# Tuning a minibinder against adenosylcobinamide kinase from Micropruina

Target sequence: MKVLVTGGIRCGKSLYAENLLADASAVTYVTPGYAADPSHDPEWAARVYNHQKRRPRHWTTIETVDIASALRAAESPVLIDCLGTWLSRTIDGWGVWEKPFEQWRHRFDDALMDFLDAWHGSSQLTIAVTNEVGWGLVSEYPSGRLFADLMGRLNYRVGGASDDVVLMVSGRALHLGSDANYHR

Starting binder: MPPLRMITPEGNVVLVYREDDTIRVVFINDDDDIKKLIYEDGEFSKEVSEEERKIIDKAVELFLSKR

Computed backbone of the complex, before any changes:
């Protein structure tokens, strides 16, 4: 079963997604990001998280930008929080923000297809948190407008490959169900 | 290559990163004991227990996937 949880900022998406897994005996929690830079003090980099609350003791945390590989390797239900962070960190890693999208569109398409293959191919209960876009103010910067467009494309494709899409509004869940025009 | 960190349910921490074309590992168990390792050709620079090896191998495999 594949569930996409979306909504605005501070709408209760992460709590809702976590509660869907409250009865699981084990969870793989994937945070799209990076560990602290180990280049000067790798021991400190390994320890840094001192202000974040730990997940329940039966959850494995994987901090990685390669969320597709983490999903493929998972042997338990998966929570990915969040796809917005994944997209931003992926593009940051390519170093292409200042380049015309046409020059790197193929990299975005490939990364999206790689994630969709992992999403579709998983036999685990999989939950991803994303950000709903296009309902707020339009960025005055071209990169902000582009990012919102790419988030919309990502959410549309992942939602189309999901068994349910849940919209969080003011802490309340609206279940949108599966897409009638679903494409794999 | 961005570093990878894995935290097990028991509180073990594995940090995997590349430095000077070698794969480096920092392993911290739930008793705060630390091992710093170099990983080459499927071997570690120091002895690890079977349980530690299972944890570290999973993190290294994830780090190396698609790279």
């Amino acid at each position: 079963m594949k569930v996409l949880v979306t909504g605005g900022i501070r709408c209760g998406k992460s709590l809702y997604a976590e509660n869907l897994l409250a009865d699981a005996s084990a969870v793989t929690y994937v945070t799209p990001g990076y560990a602290a830079d180990p280049s000067h003090d790798p021991e400190w980099a390994a320890r840094v998280y001192n202000h974040q609350k730990r997940r329940p003791r039966h959850w494995t945390t994987i901090e990685t930008v390669d969320i597709a590989s983490a999903l493929r390797a998972a042997e338990s239900p998966v929570l990915i929080d969040c796809l917005g962070t994944w997209l931003s960190r992926t593009i940051d890693g390519w170093g292409v923000w200042e380049k015309p999208f046409e020059q790197w569109r193929h990299r975005f398409d490939d990364a999206l297809m790689d994630f969709l293959d992992a999403w579709h191919g998983s036999s685990q209960l999989t939950i991803a948190v994303t950000n709903e876009v296009g309902w707020g103010l339009v960025s005055e910067y071209p990169s902000g407008r582009l990012f919102a467009d790419l988030m919309g494309r990502l959410n549309y494709r992942v939602g189309g490959a999901s068994d349910d899409v849940v919209l969080m509004v003011s802490g309340r869940a609206l279940h949108l169900g599966s897409d009638a025009n679903y494409h794999r | 290559m961005p570093p990878l960190r894995m935290i097990t349910p028991e509180g073990n921490v594995v940090l995997v990163y590349r430095e000077d074309d070698t794969i480096r590992v920092v392993f911290i168990n739930d008793d705060d004991d630390i091992k710093k390792l170099i990983y080459e050709d499927g071997e570690f620079s120091k002895e690890v227990s079977e349980e530690e090896r299972k944890i570290i191998d999973k993190a290294v495999e994830l780090f190396l996937s698609k790279r």

All structures and binding effects described here are predicted by computation, not measured in a laboratory.

## 1. Ile7 to Gln, Leu62 to Asp

In the starting binder, our first incumbent, Ile7 packs on target Thr61 and pairs with its backbone, while Leu62 rests on target Ile62 and Ala73. Predicted effect of mutating both: strongly unfavorable for binding. No reliable complex emerges, perhaps because two nonpolar contacts turn polar at once.

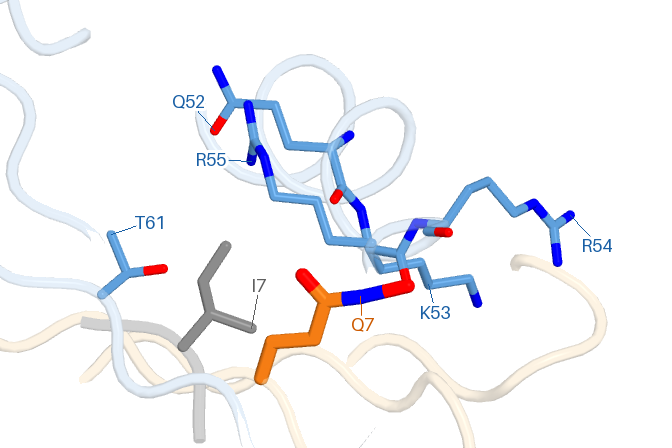
Ile7 to Gln near target Arg55 and Thr61, with the old side chain gray, the new one orange and target residues blue. Throughout, dashed lines are the polar contacts of just the one model drawn; the text goes by what most predictions agree on, which may be fewer bonds.

## 2. Arg5 to Glu, Gly11 to Leu

Binder Arg5 forms a salt bridge and a backbone pairing with target Glu63, and hydrogen-bonds to the backbone of target Ala46 and Val48. Gly11 has no stable contact. Next to the incumbent, this variant is predicted to bind far worse. Its placement is uncertain, but a negative charge facing target Glu63 is a plausible cause.

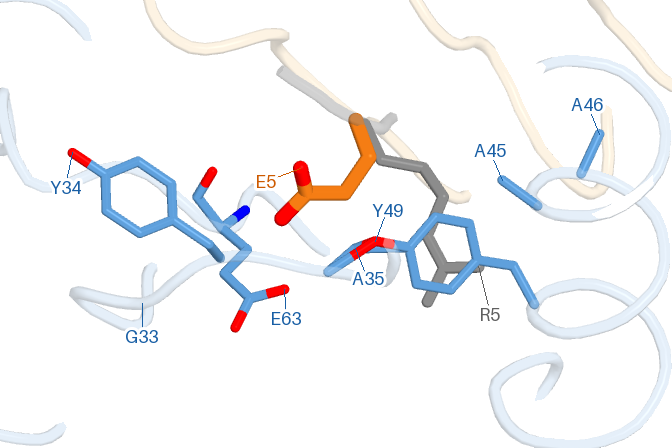
Arg5 to Glu among target Ala45, Ala46 and Glu63.

## 3. Met6 to Trp, Leu62 to Met

Binder Met6 lies against target Thr60, and Leu62 against target Ile62 and Ala73. Compared with the incumbent, the variant's computed binding is much worse. It finds no dependable position on the target. Tryptophan may be too bulky here, though either mutation could be responsible.

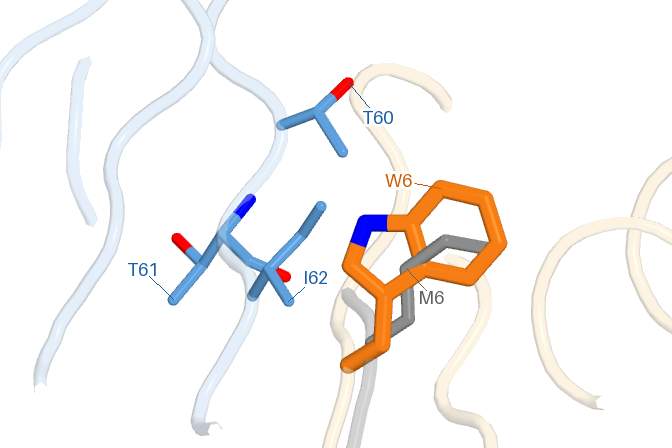
Met6 to Trp beside target Thr60, Thr61 and Ile62.

## 4. Glu19 to Lys, Lys66 to Gln

Binder Glu19 makes no lasting contact, while Lys66 forms a salt bridge with target Asp114. Our screen predicts that these mutations greatly strengthen binding, and the variant becomes the incumbent.

Lys19 hydrogen-bonds to the backbone of target Ser39. Gln66 hydrogen-bonds to target Thr64 and packs on target Asp66, while binder Arg67 takes over the Asp114 salt bridge. The binder probably benefits from gaining polar links while retaining that charge pair, although the credit cannot be divided.

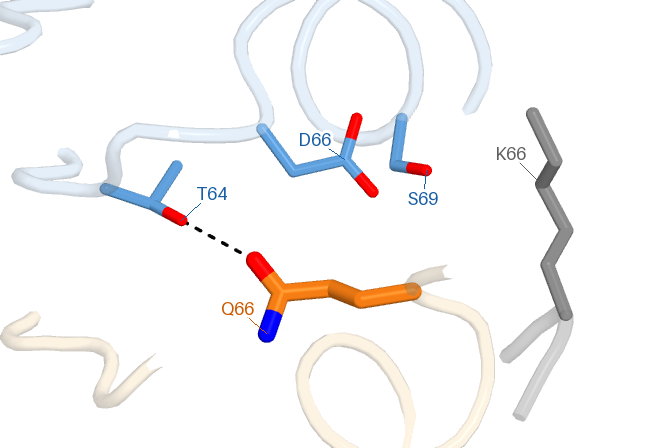
Lys66 to Gln near target Thr64, Asp66 and Ser69.

## 5. Thr8 to Arg, Leu62 to Gln

Binder Thr8 only grazes target Trp59, and Leu62 now packs on target Ile62 alone. For the binder carrying both mutations, modelled association is disfavored relative to the incumbent.

Arg8 merely brushes target Thr60, which binder Pro9 no longer packs against. Gln62 reaches target Ile62 and Ala73, but its amide may be a poor match for those nonpolar groups.

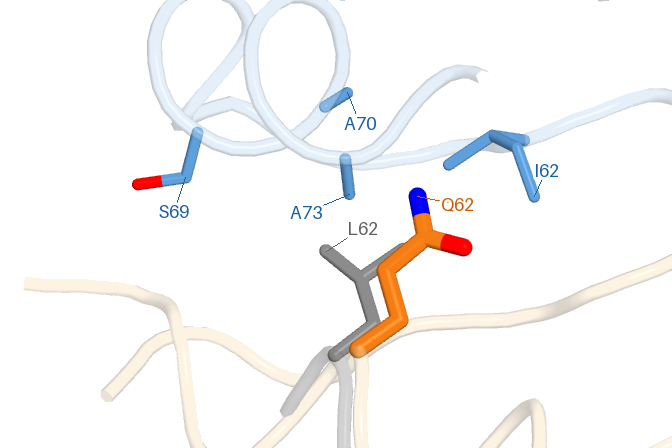
Leu62 to Gln beside target Ile62, Ala70 and Ala73.

## 6. Arg5 to Tyr, Val13 to Asn

Binder Arg5 now links target Glu63 to the backbone of target Ala45 and Ala46, while Val13 skims target Ala46 and Asn50. Predicted effect: very unfavorable for binding.

Tyr5 keeps the backbone pairing and packs on target Trp44, Val48 and Glu63, but loses the salt bridge and the other hydrogen bonds. Asn13 stays peripheral, and binder Asp32 loses its salt bridge to target Arg47. Aromatic packing seems unable to replace arginine's polar network.

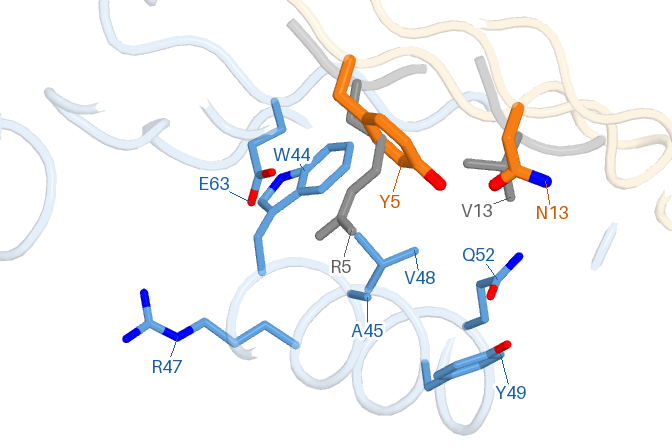
Arg5 to Tyr and Val13 to Asn near target Trp44, Val48, Gln52 and Glu63.

## 7. Ile7 to Thr, Ile28 to Phe

Binder Ile7 packs on target Tyr49 and Thr61, and Ile28 on target Ala46 and Arg47. The variant is expected to bind about as well as the incumbent, which stays in place.

Thr7 preserves the backbone pairing with target Thr61, while Phe28 only brushes target Asn50. The contacts do not explain why the lost packing costs so little, though threonine's branched shape does suit a strand.

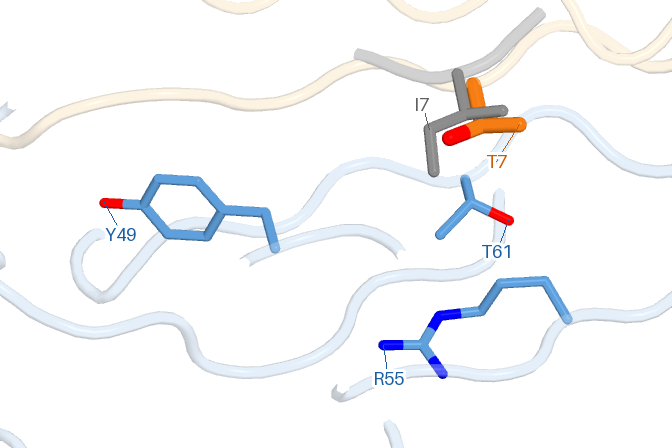
Ile7 to Thr near target Tyr49, Arg55 and Thr61.

## 8. Arg5 to Asp, Leu62 to Trp

Binder Arg5 pairs with target Glu63, and Leu62 touches target Ile62. Judged against the incumbent, predicted binding is far worse. No trustworthy complex forms. Aspartate probably repels target Glu63, so this says little about tryptophan at position 62.

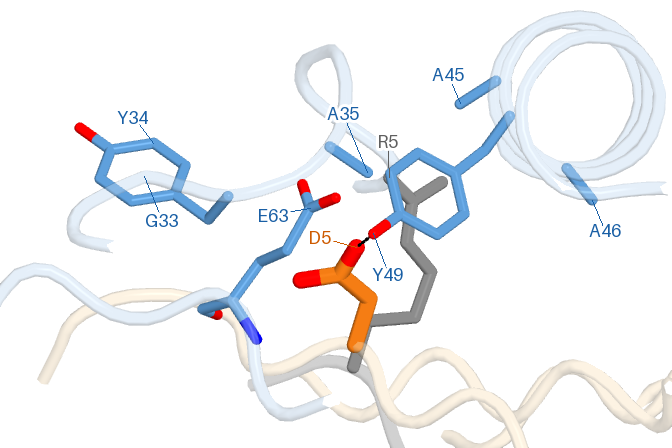
Arg5 to Asp among target Ala45, Ala46 and Glu63.

## 9. Asp31 to Lys, Ile34 to Leu

Binder Asp31 sits in a loop without steady contacts, and Ile34 packs on target Glu43 and Arg47. The screen predicts stronger binding, making this variant the new incumbent.

Lys31 also stays clear of the target. Leu34 keeps only the Glu43 contact, while binder Leu15 gains packing on target Pro42. The sheet may settle better against this target helix, but the contacts give no clear explanation.

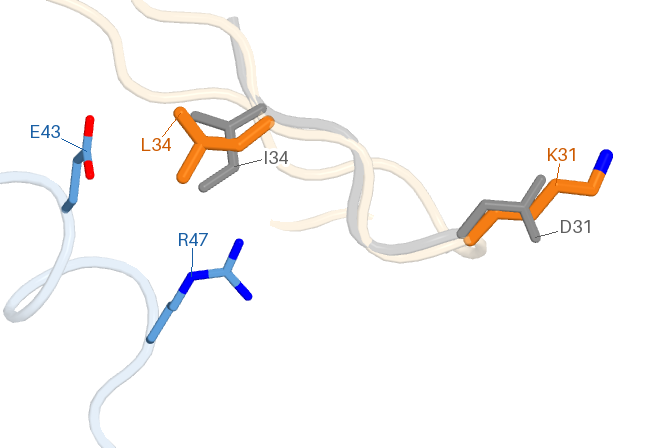
Ile34 to Leu and Asp31 to Lys, with target Glu43 and Arg47.

## 10. Leu4 to Glu, Arg5 to Lys

Binder Leu4 packs on target Ile62 and Thr64, next to the Arg5 salt bridge with target Glu63. With both replaced, computed association is strongly disfavored, and the binder has no well-defined placement. Lysine keeps the charge but offers fewer hydrogen-bond donors, and glutamate removes nonpolar packing. Either could explain the drop.

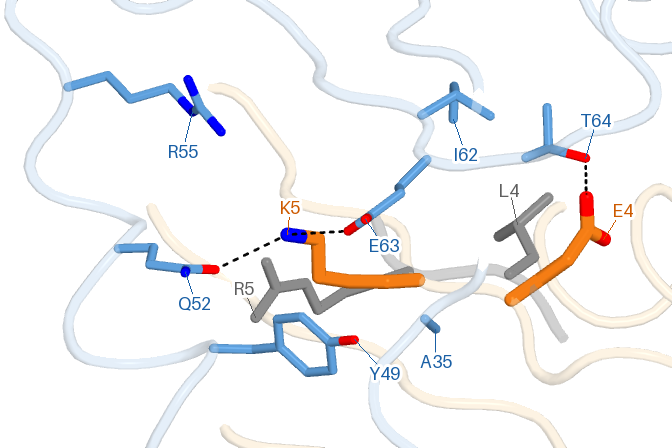
Arg5 to Lys and Leu4 to Glu near target Ile62, Glu63 and Thr64.

## 11. Asp32 to Asn, Gln66 to Tyr

Binder Asp32 forms a salt bridge with target Arg47, while Gln66 hydrogen-bonds to target Thr64 and packs on target Asp66. Predicted effect: markedly unfavorable for binding.

Asn32 retains only a hydrogen bond to Arg47. Tyr66 packs on target Asp66 and forms a backbone hydrogen bond to it, but gives up Thr64. Losing both specific polar interactions is the likely cost.

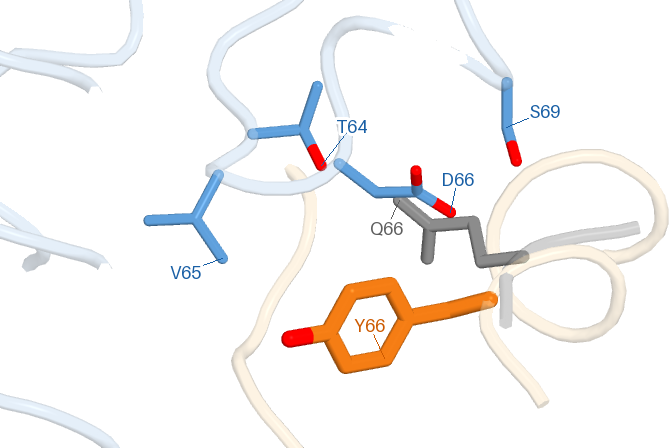
Gln66 to Tyr beside target Thr64, Asp66 and Ser69.

## 12. Lys19 to Ala, Leu34 to Val

Binder Lys19 hydrogen-bonds to the backbone of target Ser39, and Leu34 packs on target Glu43. Next to the incumbent, this variant is modelled to bind much worse.

Ala19 has no steady contact. Val34 still touches Glu43, but binder Leu15 loses target Pro42. The shorter side chains may together loosen the sheet's fit.

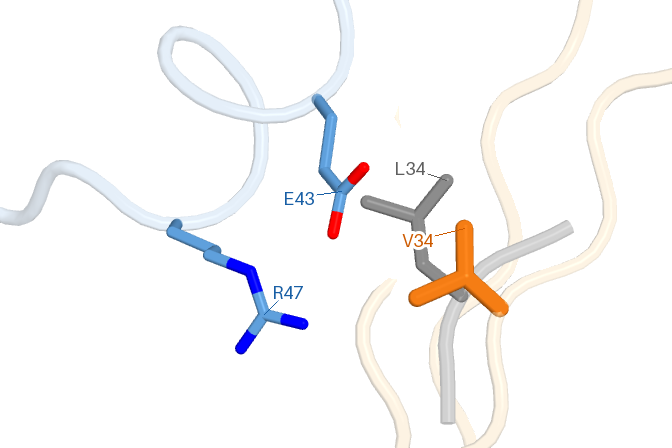
Leu34 to Val near target Glu43 and Arg47.

## 13. Thr22 to Glu, Leu62 to Tyr

Binder Thr22 has no stable contact, and Leu62, on the binder's helix, touches only target Ile62. Set against the incumbent, predicted binding is better, so both mutations are kept.

Glu22 remains off the interface, whereas Tyr62 spreads across target Ile62, Ala70, Ala73 and Ala74. Binder Lys58 gains a salt bridge with target Glu75, although Lys19 loses its hydrogen bond. A flat ring covering this alanine-rich patch is the likeliest benefit.

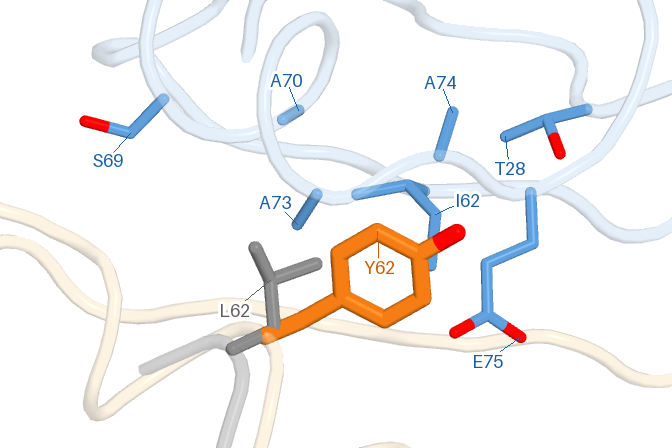
Leu62 to Tyr beside target Ile62, Ala70, Ala73 and Ala74.

## 14. Pro3 to Leu, Met6 to Pro

Binder Pro3 rests on target Pro38, and Met6 on target Thr60 and Ile62. Our screen predicts sharply weaker binding, with no convincing complex. Proline lacks a backbone NH and probably distorts the strand that pairs with the target, though Leu3 may contribute.

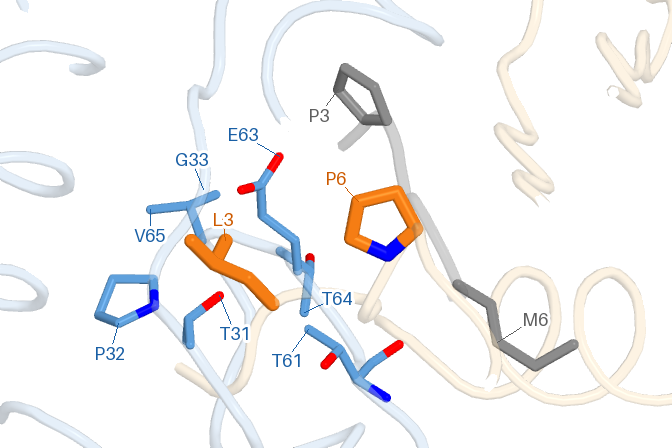
Met6 to Pro and Pro3 to Leu, with target Thr61, Glu63 and Thr64.

## 15. Tyr62 to Ser, Arg67 to Asn

Binder Tyr62 covers the alanine-rich patch, and Arg67 makes a backbone hydrogen bond to target Asp66. For this variant, predicted association is heavily disfavored.

Asn67 keeps that bond, but Ser62 has no lasting contact, and binder Lys58 loses its salt bridge to target Glu75. Uncovering the patch probably accounts for much of the decline.

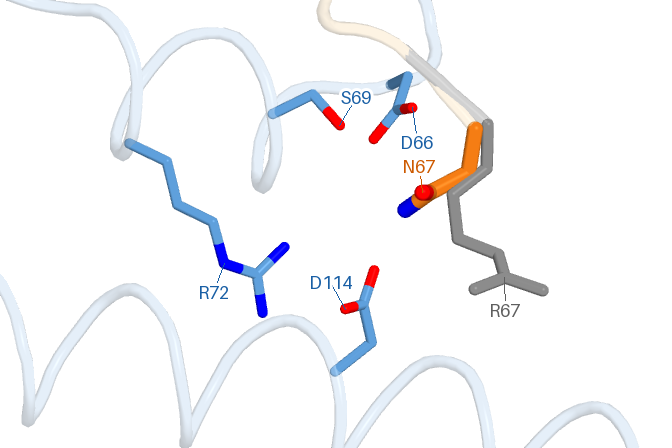
Arg67 to Asn near target Asp66, Ser69 and Asp114.

## 16. Pro2 to Ile, Leu34 to Arg

Binder Pro2 packs on target Val65 and Asp66, and Leu34 on target Glu43. Predicted effect: strongly unfavorable for binding.

Ile2 keeps only Val65, and Arg34 finds no steady partner. Binder Asp32 loses its salt bridge to target Arg47, which now lies near the like charge of binder Lys36. This region may be too crowded with positive charge.

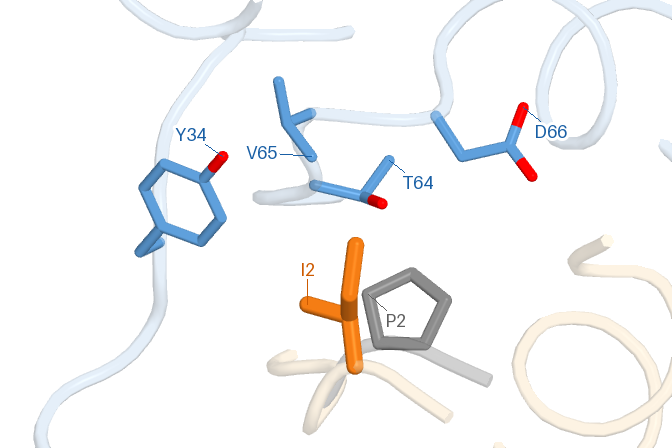
Pro2 to Ile near target Val65 and Asp66.

## 17. Ser65 to Gln, Arg67 to Ala

Binder Ser65 and Arg67 make backbone hydrogen bonds to target Ser69 and Asp66, respectively. The variant is expected to bind far worse than the incumbent.

Gln65 packs on target Ser69 and Ala73, while Ala67 loses contact. Both hydrogen bonds vanish, suggesting that side chains influence how the tail's backbone sits.

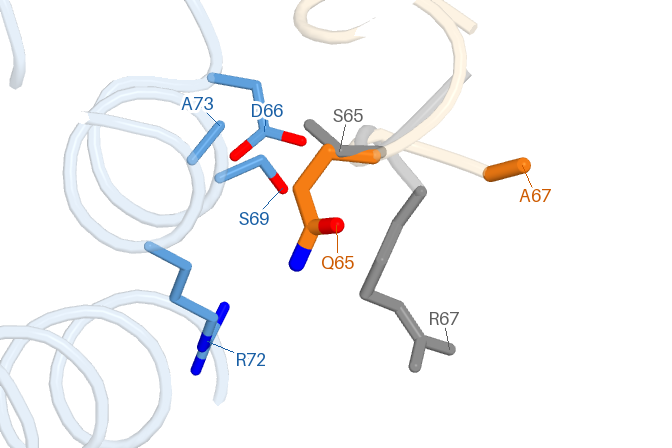
Ser65 to Gln and Arg67 to Ala near target Asp66, Ser69 and Ala73.

## 18. Pro2 to Lys, Gln66 to Arg

Binder Pro2 touches target Val65 and Asp66, while Gln66 hydrogen-bonds to target Thr64 and packs on target Asp66 and Ser69. Compared with the incumbent, computed binding is much worse.

Lys2 shifts to target Tyr34, and Arg66 keeps the packing without the hydrogen bond. Binder Leu4 loses target Thr64 and Arg5 loses target Ala46, so the disturbance appears to spread along the first strand.

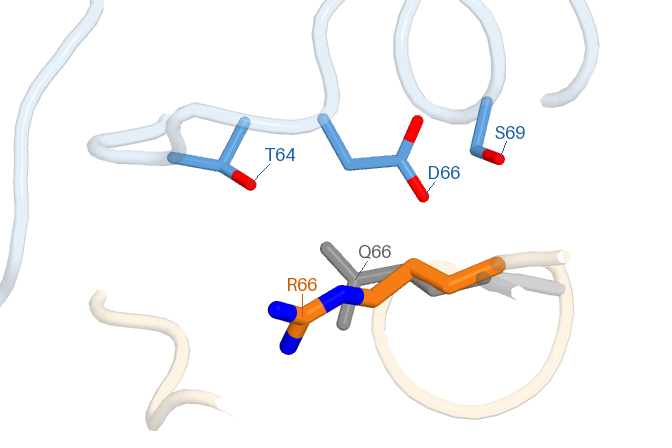
Gln66 to Arg beside target Thr64, Asp66 and Ser69.

## What the predictions favor

The best design is variant 13, predicted to bind far better than the starting binder. It carries Glu19 to Lys, Thr22 to Glu, Asp31 to Lys, Ile34 to Leu, Leu62 to Tyr and Lys66 to Gln.

Final binder: MPPLRMITPEGNVVLVYRKDDEIRVVFINDKDDLKKLIYEDGEFSKEVSEEERKIIDKAVEYFLSQR

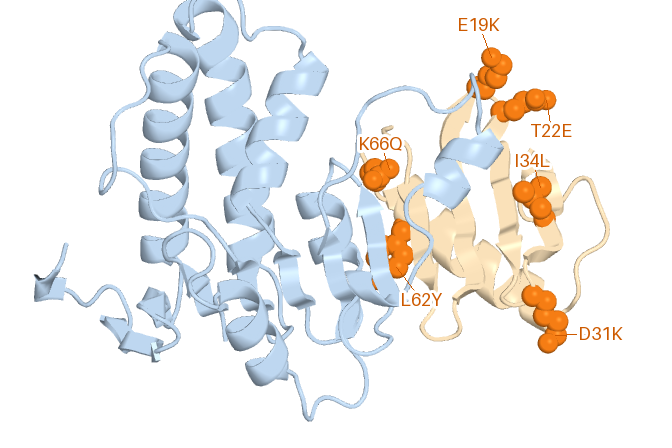
The final complex, with the target pale blue, the binder pale orange and the mutated side chains as orange spheres.

Because mutations came in pairs, individual preferences are inferences. The predictions favor a binder strand paired with target Thr61 and Glu63, with arginine at position 5 and nonpolar Leu4 and Met6 beside it. Binder Leu15, Tyr17, Val26 and Leu34 pack along the target helix spanning Pro42 to Ala46, while Asp32 and Lys36 complement target Arg47 and Glu43. At the binder's far end, the models favor tyrosine at 62 over the alanine-rich patch, glutamine at 66 reaching target Thr64, and Ser65 and Arg67 holding the tail in place.

They argue against replacing binder Arg5, especially with an acid, putting proline in the pairing strand, placing a small or charged side chain at 62, or adding positive charge near target Arg47.